# Substitutions in a nanobody against a Psychrobacter Peptidase C51 domain-containing protein

The binder covers a patch of exposed strands and loops on the target. Tyrosines Y91, Y126 and Y128, with P83 and I119, give it a greasy, aromatic character. Around them lie the acidic residues D80, E82 and D109, the basic K76, and the polar N79, N117 and S118. The target is the Peptidase C51 domain-containing protein from Psychrobacter, possibly one domain of it. Structures and changes in binding alike were computed with a prediction model; nothing was measured in the laboratory.

Target sequence: MSYEQHQQQASRVPDRNSAPAIAAANASRVALSRSSGYCARYVRKALQSAGYKFTPNPSAYQYASRGTLAQAGFTKISNDMEPQVGDVVVYNRTSSRPHGHIQIFDGNDWVSDFRQNSISPYSGTYSYTTWRDSQYVDDASDRGIYLAMADK

Starting nanobody: EVQLQASGGGLVQAGGSLRLSCAASGSVTKIWETAWYRQSPGKERELVAKSYGRRQTYADSVKGRFTISNDAAKNTVDLQMNSLKPEDTAVYYCNAGATIKQGDESILSQVWGQGTQVTVSS

Residues are numbered sequentially along each chain, not by an antibody scheme. In the starting model, CDR1 and CDR2 of the nanobody lay over the acidic and polar loops, while CDR3 ran along the tyrosine-bearing strands. Each variant below was built on the running best at that point.

## Variant 1: K30F + Y52N + I107S

This variant combined K30F in CDR1, Y52N in CDR2 and I107S in CDR3. It ranked far worse, so the starting design remained the running best. K30 had paired with target E82 and lain against D80, Y52 had covered N117 and S118, and I107 had packed on T125, Y126 and S127. The model could not place the variant reliably, so no new contacts can be compared. Losing a positive charge beside two acids probably hurt, but the three substitutions cannot be separated.

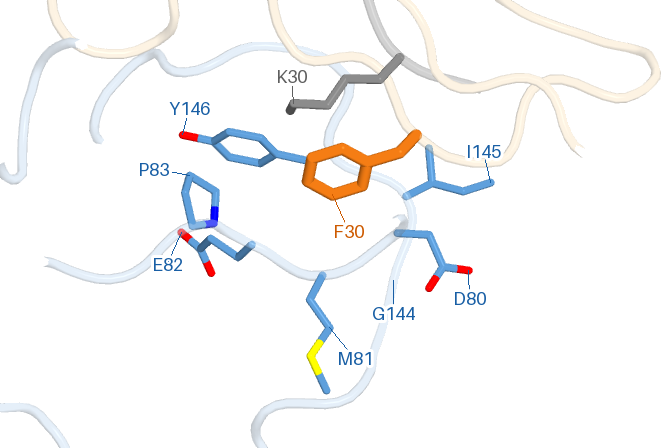
Close-up of K30F near target residues D80, E82 and P83, with the old side chain in gray, the new one in orange and the target's residues in blue. Only one of the repeated predictions is pictured each time, with dashes for its possible hydrogen bonds; the text follows the consensus of the predictions, so the two can differ.

## Variant 2: E33Q + R55Q

E33Q in CDR1 was joined with R55Q in CDR2. By the model, the variant was far less likely to bind, and it was not carried forward. E33 had hydrogen-bonded to target S118, and R55 had formed a salt bridge with D109. Glutamine is similar in size to either residue but uncharged, so the loss of charge is a likely cause. Again the predicted placement was too uncertain to show what replaced the old contacts.

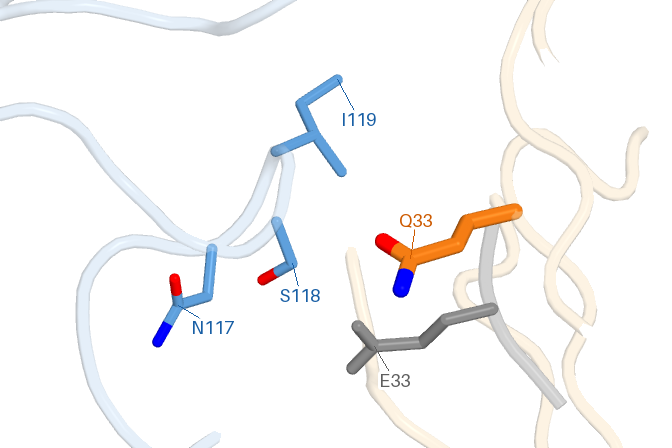
Close-up of E33Q near target residues N117, S118 and I119.

## Variant 3: S106T + I107V

Two conservative CDR3 substitutions were paired, S106T and I107V. Predicted binding was essentially unchanged, and the running best stayed in place. T106 kept the hydrogen bond to target N79 but lost the backbone pairing with Y128. V107 still packed on T125, Y126 and S127, as might be expected of a slightly smaller greasy side chain.

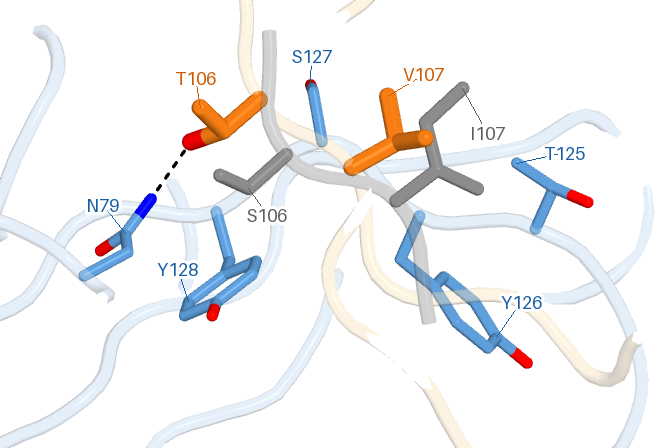
Close-up of S106T and I107V near target residues N79, T125, Y126, S127 and Y128.

## Variant 4: Y52Q + S106T + I107V

The same CDR3 pair was tested again on the starting design, now with Y52Q in CDR2. The variant ranked level with the running best, which was retained. Q52 made only slight contact with target N117 and S118, where the tyrosine had packed. Since the CDR3 pair alone had also ranked level, Y52Q added no clear gain or loss here. The aromatic ring at position 52 seems to have contributed little.

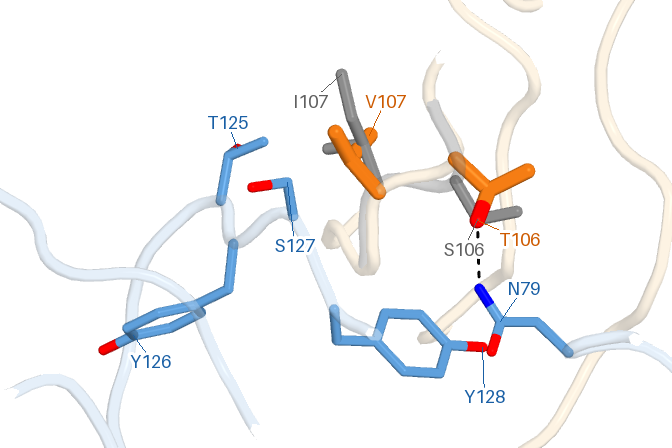
Close-up of S106T and I107V, in the variant that also carries Y52Q, near target residues N79, T125, Y126, S127 and Y128.

## Variant 5: K30Q + Y52D

K30Q in CDR1 was combined with Y52D in CDR2. The change was computed to be unfavorable, and the running best did not move. Q30 stayed against target D80 and hydrogen-bonded to its backbone, but the salt bridge with E82 was gone. D52 held no lasting contact. The binder also shifted, and R55 gained a hydrogen bond to the backbone of N108. The lost charge pairing at position 30 may have weighed most, though the pair was not separated.

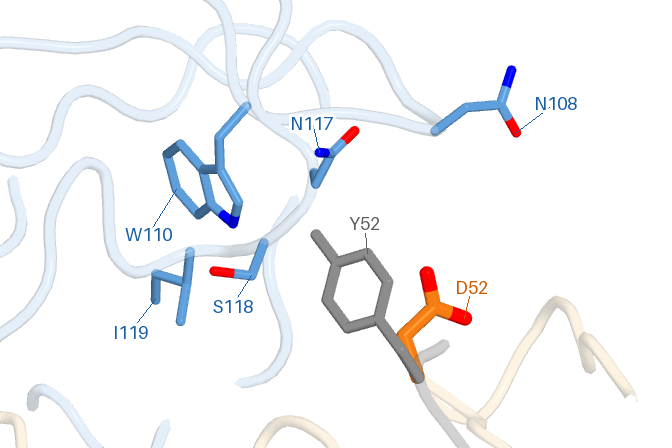
Close-up of Y52D near target residues N108, W110, N117, S118 and I119.

## Variant 6: Y52E + S106G

Y52E in CDR2 was joined with S106G in CDR3. Predicted binding improved, and this variant became the running best. E52 still packed on target N117 but no longer on S118. G106 gave up the side-chain contacts with N79 yet kept the backbone pairing with Y128. Elsewhere, E33 bonded to S120, R54 paired with D109, and D104 formed a salt bridge with K76, while I107 lost T125. The new charge pairings plausibly helped, but neither substitution can be credited alone.

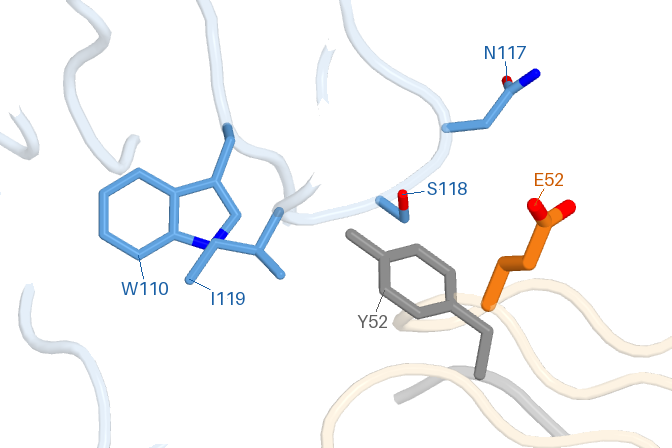
Close-up of Y52E near target residues W110, N117, S118 and I119.

## Variant 7: D104S + E105S + I107F

Three CDR3 positions changed together: D104S, E105S and I107F. The variant ranked worse and was set aside. S104 lost the salt bridge with target K76, and S105 lost the hydrogen bond to N92 and the packing on T129. F107 packed on T125 as well as S127, but G106 lost its backbone pairing with Y128. Removing two acids, one of them paired with a lysine, is a reasonable explanation.

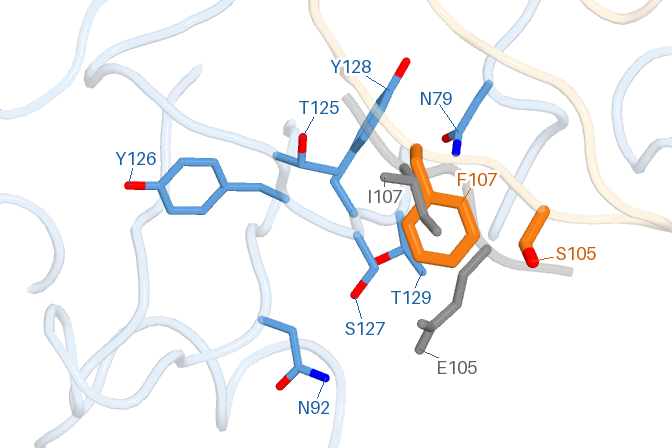
Close-up of E105S and I107F near target residues N79, N92, T125, S127, Y128 and T129.

## Variant 8: T29L + G53Y + T99S

T29L in CDR1, G53Y in CDR2 and T99S in CDR3 were introduced together. The model made this variant more likely to bind, and it became the new running best. L29 packed on target N79 and D80, where threonine had made little contact. Y53 packed on P83 and F105, and S99 preserved the hydrogen bond and packing at Y128. These gains came despite the loss of R54's salt bridge with D109. Added nonpolar and aromatic contact probably contributed, though the three were not tested apart.

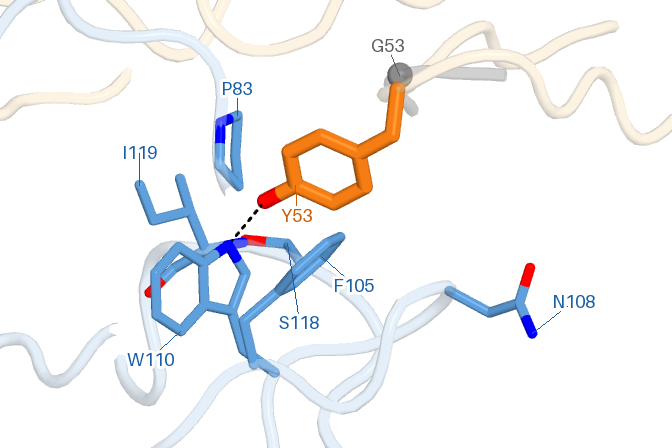
Close-up of G53Y, with the old binder laid onto the new pose, near target residues P83, F105, N108, W110, S118 and I119.

## Variant 9: E33D + Y53V

E33D in CDR1 met Y53V in CDR2. Predicted binding was greatly reduced, leaving the running best as it was. D33 kept the hydrogen bond to target S118 but not the packing, and V53 touched N117 instead of P83 and F105. W32 lost both P83 and Y128, and K30 lost D80. R54 regained D109, evidently without compensating. Both new side chains are smaller, which may explain the poorer contact.

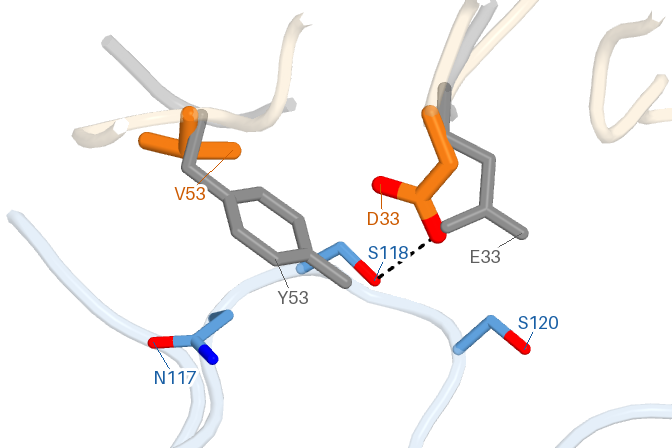
Close-up of Y53V and E33D, with the old binder laid onto the new pose, near target residues N117, S118 and S120.

## Variant 10: E52Q + K101R

E52Q in CDR2 was paired with K101R in CDR3. This variant ranked better and replaced the running best. E52 had sat near target D109, an acid of like charge; Q52 instead hydrogen-bonded to the backbone of N117. E33 also gained a hydrogen bond to the backbone of I119. Neither K101 nor R101 made lasting contact, so relief of the repulsion at position 52 is the likelier explanation, though not an isolated one.

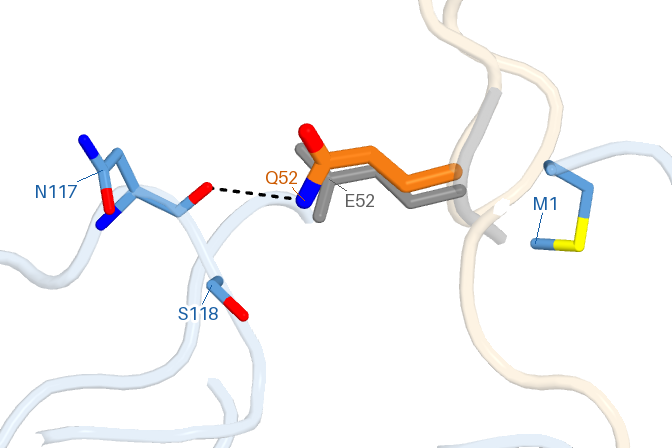
Close-up of E52Q near target residues M1, N117 and S118.

## Variant 11: D104Y + S109D

CDR3 received D104Y and S109D. The pair was computed to be strongly unfavorable and was dropped. D104 had paired with target K76 and bonded through its backbone to N79, while S109 had packed on T125. No trustworthy placement emerged for the variant. Tyrosine cannot replace the negative charge opposite K76, a probable part of the problem; the share due to S109D is unknown.

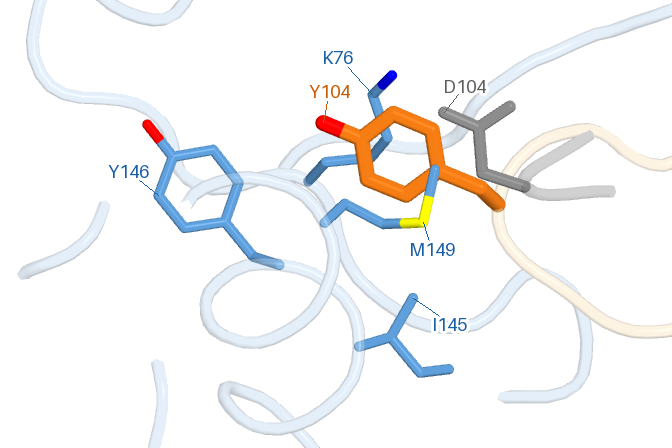
Close-up of D104Y near target residues K76, I145, Y146 and M149.

## Variant 12: K30R + R101L + I107V

K30R in CDR1 was combined with R101L and I107V in CDR3. The variant ranked far worse, and the running best was kept. Yet R30 gained contacts, including a salt bridge with target E82 and hydrogen bonds to the backbones of D80 and M81. L101 touched nothing steadily, V107 made only faint contact, and D104 lost its backbone bond to N79. These contacts do not account for so large a drop.

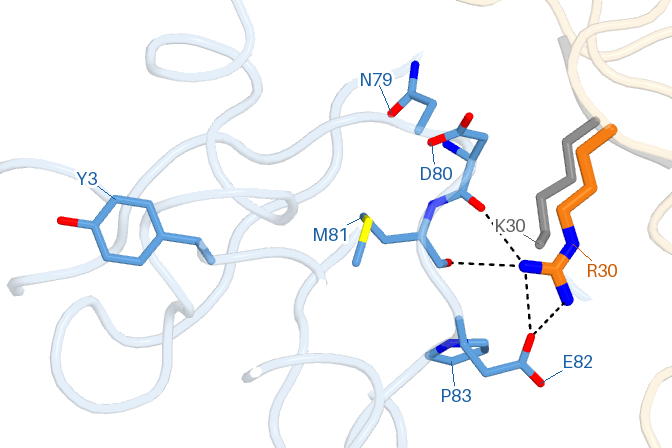
Close-up of K30R near target residues N79, D80, M81, E82 and P83.

## Variant 13: Y53Q + L108F

Y53Q in CDR2 accompanied L108F in CDR3. By the model, the result was less likely to bind, so neither substitution was kept. Q53 gained hydrogen bonds to target D109 and to the backbones of Q116 and N117, but gave up P83. F108 kept its backbone pairing with Y126 and lost Y91. The binder shifted, L29 left N79 and D80, and W32 lost Y128. The new polar contacts apparently did not repay the lost packing.

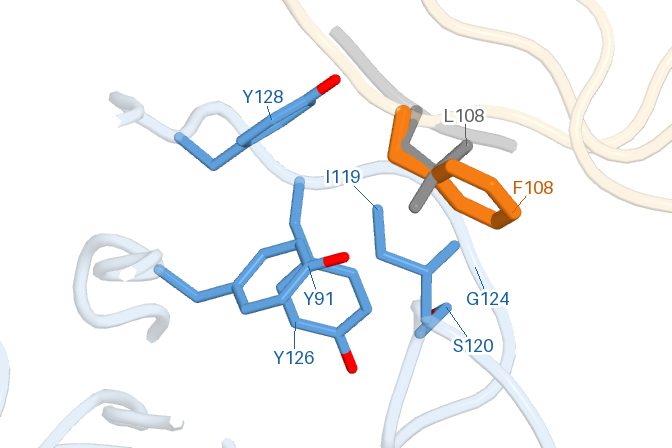
Close-up of L108F near target residues Y91, I119, S120, Y126 and Y128.

## Variant 14: L29V + E105R

L29V in CDR1 was tested with E105R in CDR3. Predicted binding was reduced, and the running best stood. V29 made only marginal contact with target D80, whereas R105 reached N92, S127, Y128 and T129 and hydrogen-bonded to S127. The smaller side chain at position 29 may have cost more than the arginine gained, but the pair leaves this open.

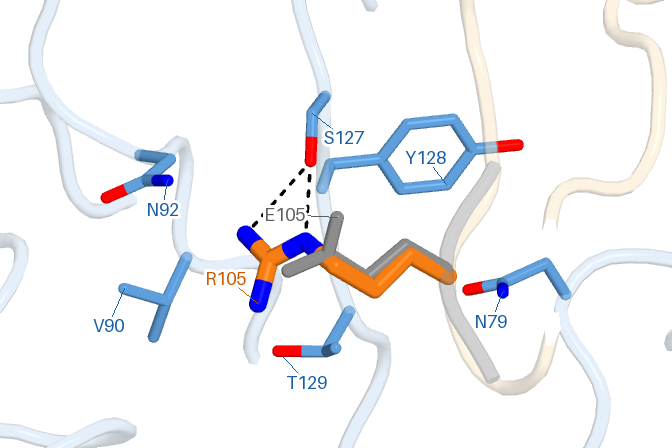
Close-up of E105R near target residues N92, S127, Y128 and T129.

## Variant 15: L29S + Y53E

L29S in CDR1 was joined with Y53E in CDR2. The variant ranked worse and was not adopted. S29 exchanged packing on target N79 and D80 for a hydrogen bond to D80, and E53 barely met P83. R101 gained a salt bridge with D80, but E33 lost its packing on S118 and its bond to the backbone of I119. Replacing two large, mostly nonpolar side chains with polar ones plausibly weakened the fit.

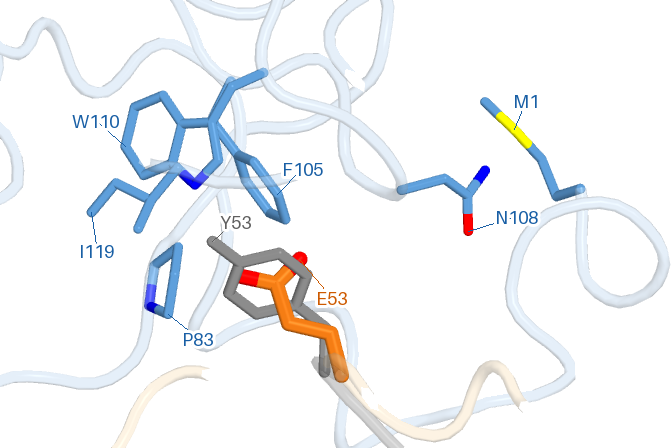
Close-up of Y53E near target residues P83, F105, N108, W110 and I119.

## The final design

The overall best was the variant 10 design, which carries T29L, Y52Q, G53Y, T99S, K101R and S106G relative to the start. It ranked far better than the starting nanobody, with a confidently predicted interface.

Final nanobody: EVQLQASGGGLVQAGGSLRLSCAASGSVLKIWETAWYRQSPGKERELVAKSQYRRQTYADSVKGRFTISNDAAKNTVDLQMNSLKPEDTAVYYCNAGASIRQGDEGILSQVWGQGTQVTVSS

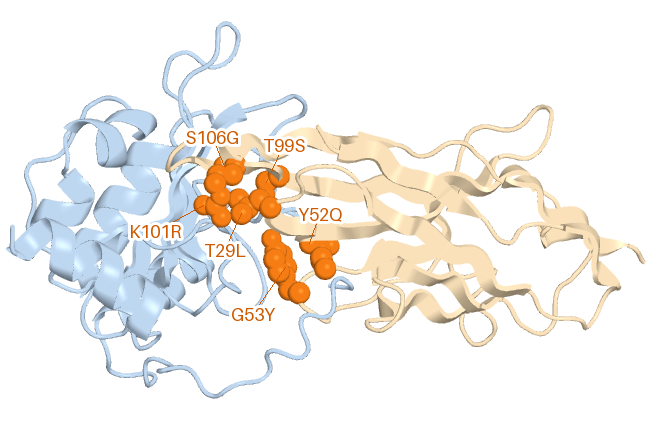
The whole final complex, with the target in pale blue, the binder in pale orange and the side chains that differ from the start as orange spheres.

## What this target wants from a binder

The predictions favor a greasy core ringed by matched charges. At position 108, leucine packs among Y91, I119 and Y128; phenylalanine was tried only once, in a variant that ranked worse. Position 29 favors leucine over valine or serine, and position 53 favors tyrosine over valine, glutamine or glutamate, although other substitutions always came along.

Charge matters at the rim. Lysine at 30 faces D80, arginine at 55 pairs with D109, and an acid at 104 pairs with K76. Glutamate at 33 serves S118 and the backbone of I119; both aspartate and glutamine there appeared in variants that ranked far worse. At 52, glutamine is the favored choice, reaching the backbone of N117. Glycine at 106 is compatible with backbone pairing to Y128.

The predictions advise against removing the charges at 30, 33, 55 and 104, or shrinking the side chains at 29 and 53. They also caution against counting contacts: several variants gained hydrogen bonds or salt bridges and still ranked worse.